Tuning a helical minibinder against the ribonuclease VapC

Our target is VapC, a bacterial ribonuclease of the kind found in toxin–antitoxin systems. Its site is mostly helical, with some loops, and mixes nonpolar patches with charged side chains and exposed backbone.

The target sequence: MRFLLDTNVVSHIGKPGADRNLRRWLTSVDEEQIRISVITVRELWYGSEKARVDRHAAANLIEARVSAILNAYKDRVLGIDDRVAVAWAGMLARSNKHVDDTGLAATAAVHGLVVVTRNTDHLRGRGVALLDPFRSPAAQTAPAI

The starting binder, 85 residues long: HDDDDESEEYREELRKEIKVLEEYIKRLEDELMELVKDYEKIKANSGDPGSEQILRSLKFLMKIDAEQIEAFRQKIGKIEKKLKQ

Predicted structure:
Amino acid sequence: MRFLLDTNVVSHIGKPGADRNLRRWLTSVDEEQIRISVITVRELWYGSEKARVDRHAAANLIEARVSAILNAYKDRVLGIDDRVAVAWAGMLARSNKHVDDTGLAATAAVHGLVVVTRNTDHLRGRGVALLDPFRSPAAQTAPAI
Amino acid sequence: HDDDDESEEYREELRKEIKVLEEYIKRLEDELMELVKDYEKIKANSGDPGSEQILRSLKFLMKIDAEQIEAFRQKIGKIEKKLKQ
């Protein structure tokens, strides 16, 4: 395993007209090295459930899309064990901003993964490697101490 | 008749939902066709280990598109049953 995708990146995979840089990056890496967090699973299903509760016209589209994407990644989901929970708590104690993104950073720190995200500013200073797959070439930011 | 008007409004909402799903399927089918073209081009011109990784990654992306298309078709089938009631 080498890469942990954030929720935004996962939501863009398989979209019609997906970003060309994202598609290039996805084909440049070994797809077996890609992981997602259970936090992303929750966030995607939350978006689907919220669309249903709000009676959004696209609720059926969103549900079908979330179901298909998560089925494709079903064997590549990383949970939150006690190691991740401890790392997450430590990071939140320093700064409690972006709670869910910090959970991704904690997961990446425990497993030695690069967080793949468009929003590198949200995770700057969490001590994990970051990569923006929407840039050409894809930019990797070294962990900040 | 008011009941007929409300039933037709409900049916028209269902037809709009089908059209949204069908439009999304067409866009995914176009993307899937592009991925297949890229796959076949690389497969025809390469046999090295680096190409095998790219081919696996393309197949994975094609799988995601195909699974979405199937899920949307199943949703359309359910909506079409409602229109027949």

The binder's first helix lies against the target's P16 and L61, while its second runs from the target's T27 and D30, past Y73, to A64 and N60. Every structure and outcome here is computed, with no binding measured. Each trial makes one mutation in the binder and is compared with the baseline, the best design so far.

We begin with F60→W, in the second helix, which is predicted to be tolerated. The phenylalanine rests against the target's E31, A72, Y73 and R76. Tryptophan trades A72 for I34, and the binder's L61 loses the target's L26. There seems to be room for a larger ring but no net reward, so we keep phenylalanine.

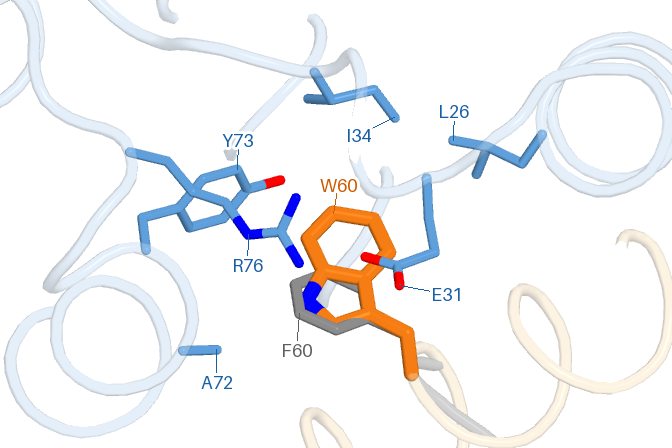
F60→W near the target's E31, I34, A72, Y73 and R76, with the old side chain gray, the new one orange and target residues blue. Each close-up shows one of several predicted models, with close polar atoms joined by dashes; only those that persist from model to model count as bonds in the text.

L28→K, in the first helix, makes no appreciable difference in silico. Leucine touches the target's P16; lysine does too, and also hydrogen-bonds to the K15 backbone. Elsewhere the binder's I64 reaches the target's I69, but hydrogen bonds to the target's N71 and R65 disappear. The gains and losses may cancel, and leucine stays.

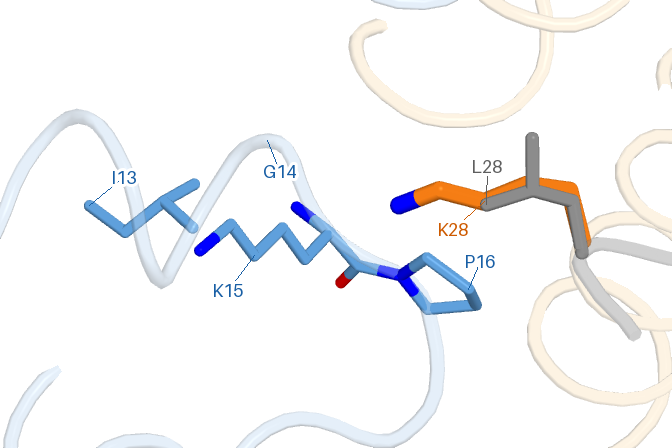
L28→K beside the target's G14, K15 and P16.

Q68→E, in the second helix, is predicted to be damaging. Glutamine hydrogen-bonds to the target's R65 and to the backbone of G14. Glutamate forms a salt bridge with R65 but loses G14. An amide can donate a hydrogen bond and a carboxylate cannot, so that backbone link may be worth more than the charge pair.

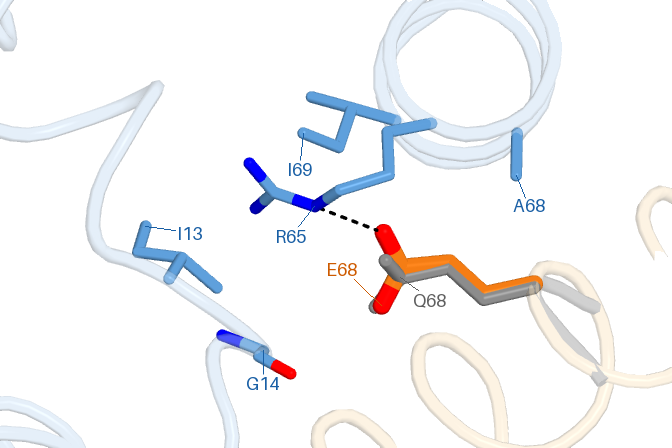
Q68→E among the target's G14, R65 and A68.

F60→Y underperforms in silico. The model cannot place this binder reliably, so we have no new contacts to compare with the phenylalanine's seat by the target's Y73. Since the bulkier tryptophan is tolerated, the trouble may be a hydroxyl at the ring's tip with no good partner.

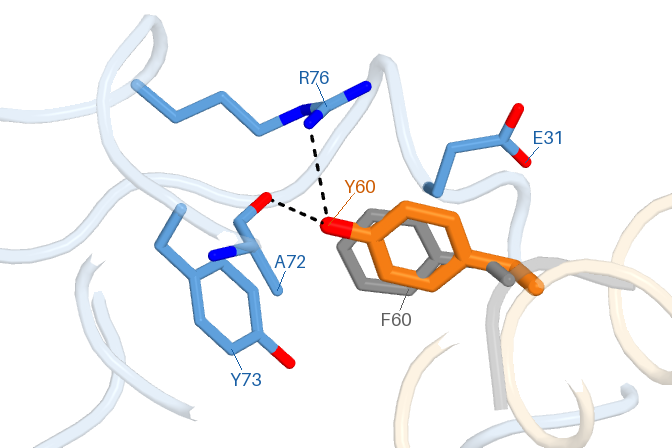
F60→Y with the target's E31, A72, Y73 and R76.

With I64→M, in the second helix, the binder is less likely to bind, by the model. Isoleucine sits against the target's I13, A72 and Y73, while the methionine version has no dependable predicted placement. Perhaps this nonpolar patch prefers a compact, branched side chain to a long, flexible one.

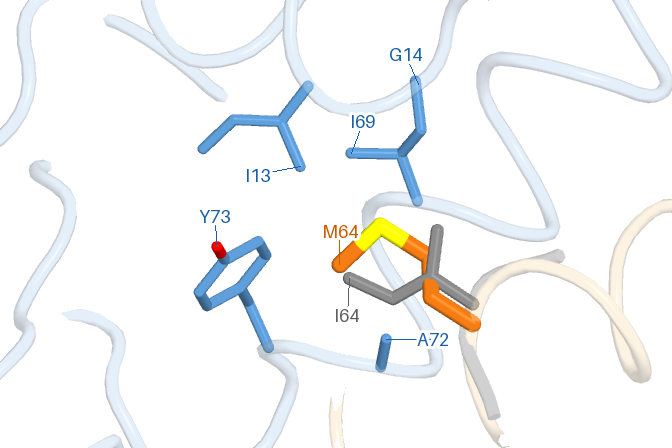
I64→M near the target's I13, A72 and Y73.

S57→K, also in the second helix, is expected to reduce affinity sharply. Serine nestles against the target's T27 and hydrogen-bonds to the V29 backbone. With lysine, the model is unsure how the proteins meet. A plausible reading is that they come too close here to fit a long, charged side chain.

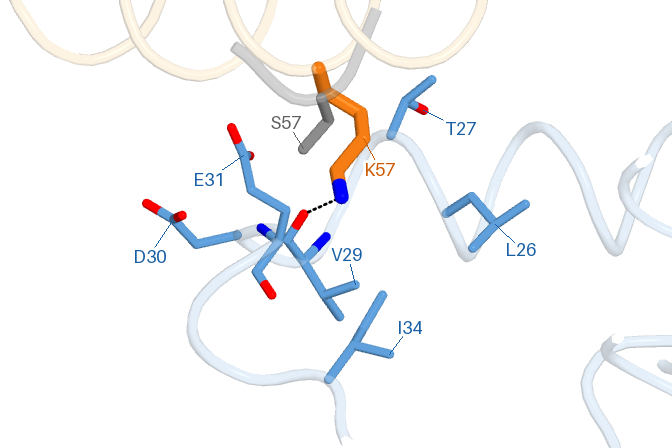
S57→K beside the target's L26, T27 and V29.

For R27→Q, in the first helix, the predicted effect is neutral. Both side chains lean on the target's P16, so the positive charge seems dispensable. The binder's E31 gains a hydrogen bond to the target's G17 backbone, while the binder's Q68 loses its bond to R65. The baseline is still our starting design.

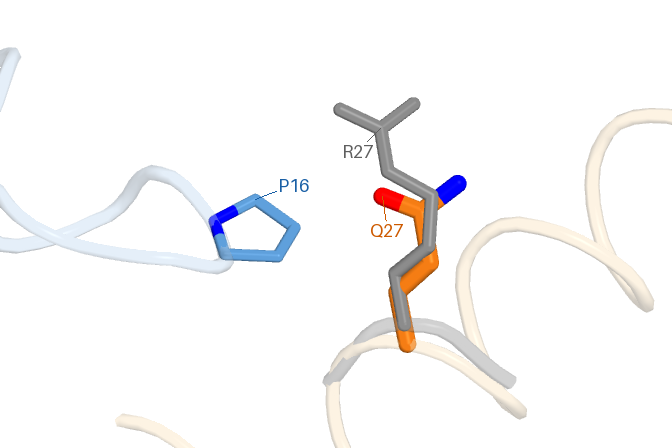
R27→Q next to the target's P16.

Y24→H, in the same helix, is predicted to be tolerated. Tyrosine spans the target's P16, L61 and R65, hydrogen-bonding to the arginine, whereas the smaller histidine keeps only L61. The contacts do not explain why this costs so little. We keep tyrosine.

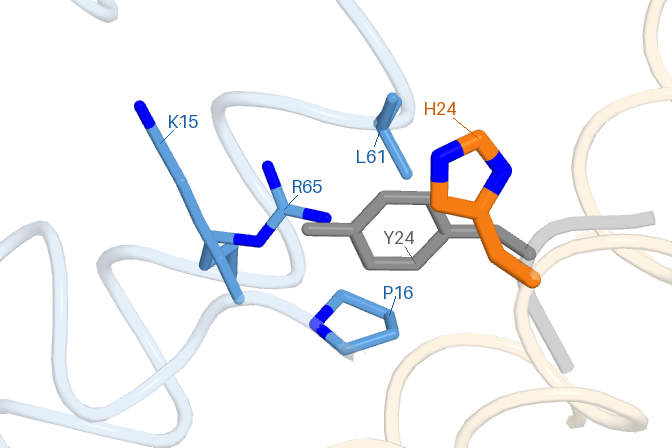
Y24→H among the target's P16, L61 and R65.

D65→Q, in the second helix, outperforms the baseline in silico. Aspartate only grazes the target's G14, and glutamine lightly brushes I13, G14, K15 and R23. The clearer changes are elsewhere: the binder's E31 engages the target's P16 and G17 backbone, and the binder's S57 bonds to the L26 backbone, though its L58 leaves T27. A longer, uncharged side chain may let the binder settle better against this stretch. Q65 joins the baseline.

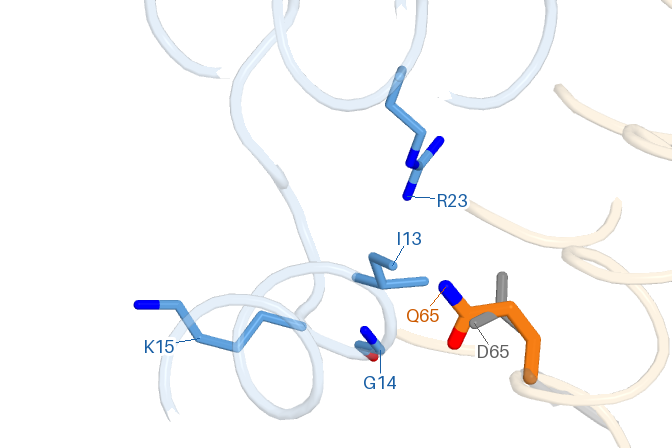
D65→Q near the target's I13, G14, K15 and R23.

The predicted effect of E67→H, in the second helix, is negative. Glutamate touches the target's A68 and hydrogen-bonds to N71. Histidine does both and adds A72, so the contacts do not account for the decline. Glutamate stays.

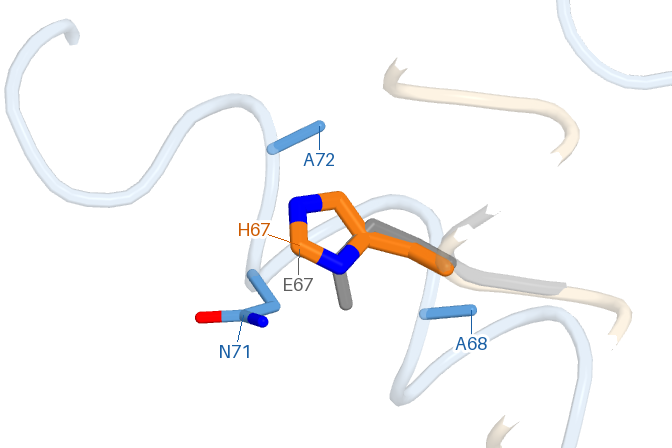
E67→H beside the target's A68, N71 and A72.

E17→R, in the first helix, underperforms by a wide margin in silico. Glutamate hydrogen-bonds to the target's N60, which arginine scarcely touches. Bonds from the binder's S57 to the L26 backbone and from its Q68 to the target's R65 also go, although some nonpolar contacts appear. Replacing a hydrogen-bond acceptor with a long, positive donor may unsettle the fit well beyond this spot.

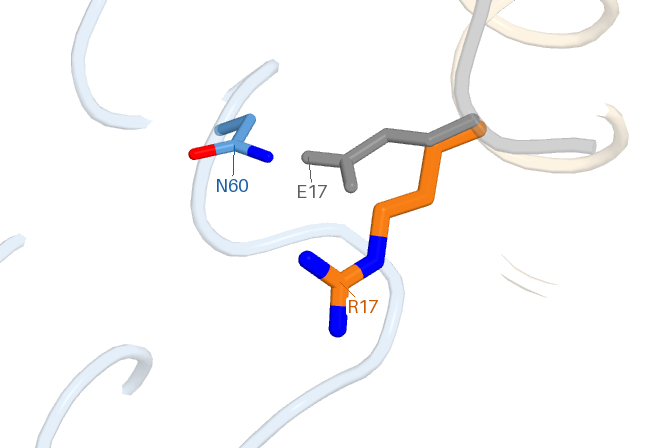
E17→R next to the target's N60.

Q65→Y is expected to enhance affinity. Where glutamine makes only glancing contact, tyrosine hydrogen-bonds to the target's K15 backbone and to R23. The binder's L58 regains the target's T27, while its S57 gives up the bond to L26. The rigid ring probably carries a hydroxyl out to partners that aspartate and glutamine engage poorly. We carry Y65 forward.

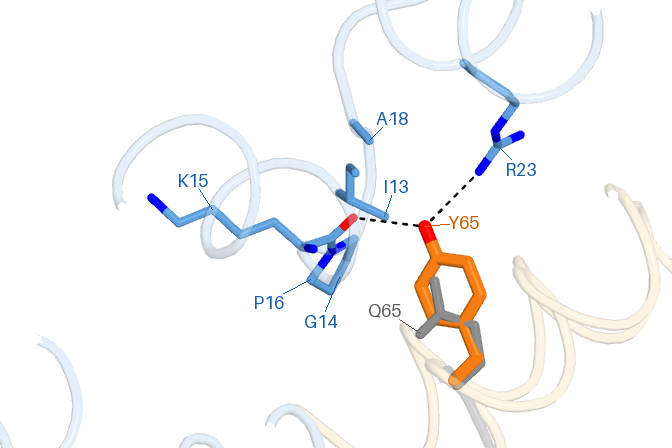
Q65→Y among the target's G14, K15, P16 and R23.

F72→M, in the second helix, is predicted to be advantageous. Phenylalanine lies against the target's L61, A64 and R65, and methionine keeps L61 and R65. Meanwhile the binder's S57 recovers its bond to the L26 backbone, its L61 reaches the target's I13, and its K75 hydrogen-bonds to N60. A slimmer, more pliable side chain may let the whole helix seat more snugly. The baseline now holds Y65 and M72.

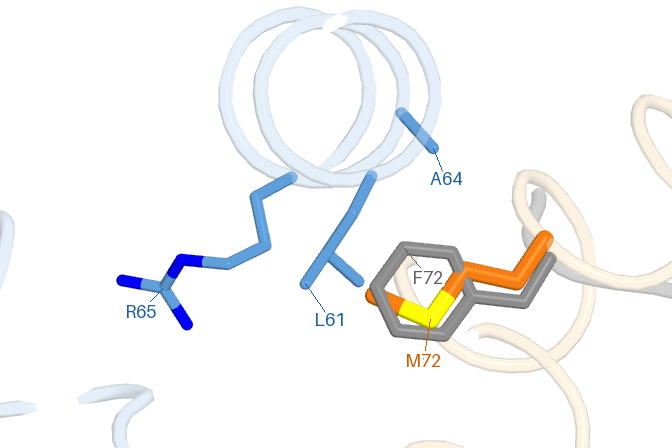
F72→M beside the target's L61, A64 and R65.

Y24→F leaves predicted binding about where it is. The ring still covers the target's P16, L61 and R65, and only the hydrogen bond to R65 goes. Together with the histidine result, this suggests the hydroxyl matters little. The baseline keeps tyrosine.

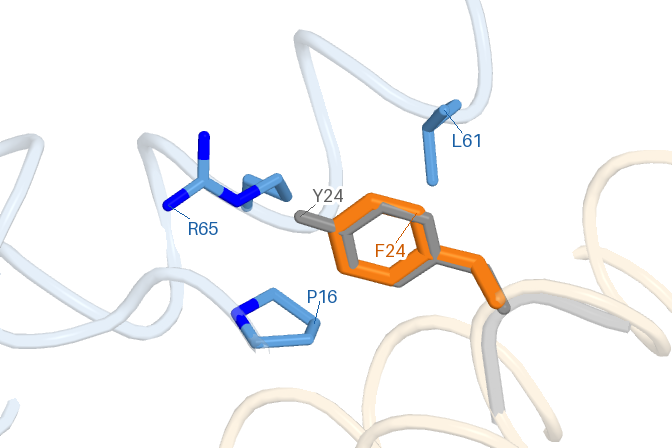
Y24→F with the target's P16, L61 and R65.

K16→E, in the first helix, performs much like the baseline in silico. Neither side chain makes lasting contact with the target, which probably explains why this charge reversal passes unnoticed, unlike the one next door. Lysine stays.

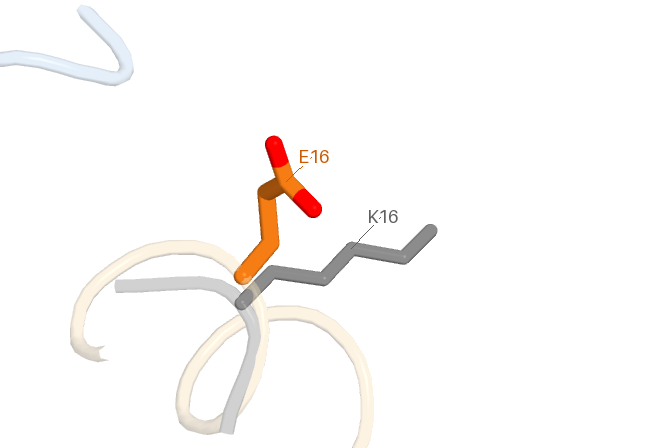
K16→E, with no target residue close enough to be drawn.

With R56→K, in the second helix, the binder is about as likely to bind, by the model. Arginine forms a salt bridge with the target's D30, while lysine merely skims the target's E31 and E32. The binder's Q53 also loses a bond to the T27 backbone. A positive charge near this acidic stretch may suffice, but with nothing gained we keep arginine.

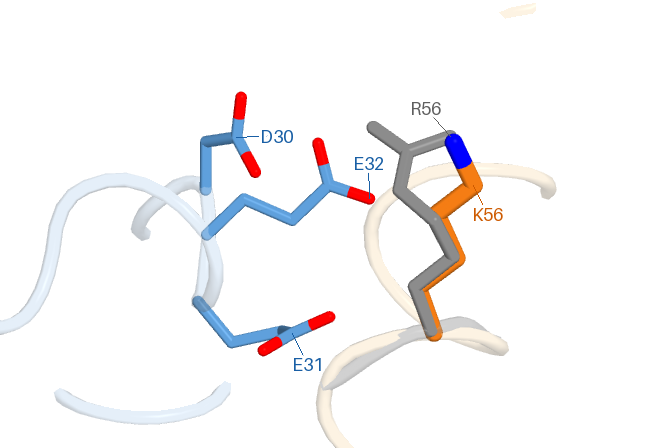
R56→K near the target's D30, E31 and E32.

Q53→I, in the same helix, is predicted to be tolerated. Glutamine hydrogen-bonds to the backbone of the target's T27 and V29 and rests against V29 and D30. Isoleucine loses those bonds and makes only faint contact. The bonds may be worth little because water can replace them, and the baseline is unchanged.

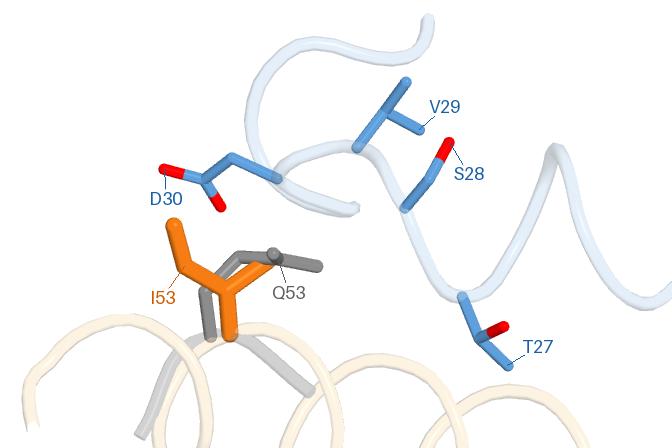
Q53→I beside the target's T27, V29 and D30.

For Q53→A, the predicted effect is again neutral. Alanine gives up the same backbone bonds and just grazes the target's V29, while the binder's R56 gains a salt bridge with the target's E32. That may compensate, though the isoleucine result suggests the glutamine contributes little anyway. It stays in place.

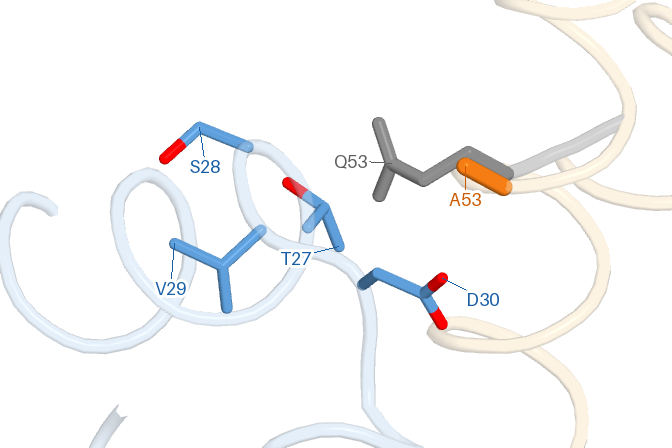
Q53→A beside the target's T27, V29 and D30.

The best design overall carries D65→Y, reached by way of glutamine, and F72→M. It far outperforms the starting binder in silico, and the model is confident of its interface.

Its sequence: HDDDDESEEYREELRKEIKVLEEYIKRLEDELMELVKDYEKIKANSGDPGSEQILRSLKFLMKIYAEQIEAMRQKIGKIEKKLKQ

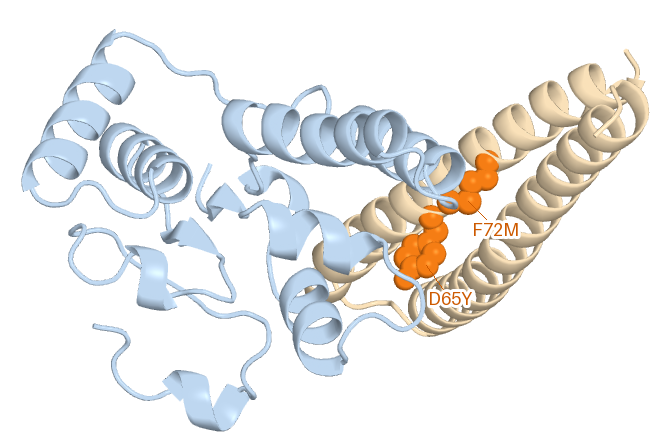
The final complex, with the target pale blue, the binder pale orange and the side chains that differ from the start as orange spheres.

So what does VapC want from a binder? The predictions favor an interface carried mainly by the second helix. On the nonpolar side, they favor a phenylalanine or tryptophan at binder position 60 and isoleucine at 64, both against the target's Y73, and a flexible methionine at 72 against the target's L61 and R65. On the polar side, they favor a small serine at 57 for the backbone of the target's L26 and V29, tyrosine at 65 for its K15 backbone and R23, and glutamine at 68 for its G14 backbone and R65. Glutamates at binder positions 17 and 67 are preferred opposite the target's N60 and N71.

Binder positions 16, 24, 27, 28, 53 and 56 accept the replacements tried, even where a hydrogen bond or salt bridge is lost. The predictions argue most strongly against lysine at 57 and arginine at 17, and also against tyrosine at 60, methionine at 64, histidine at 67 and glutamate at 68.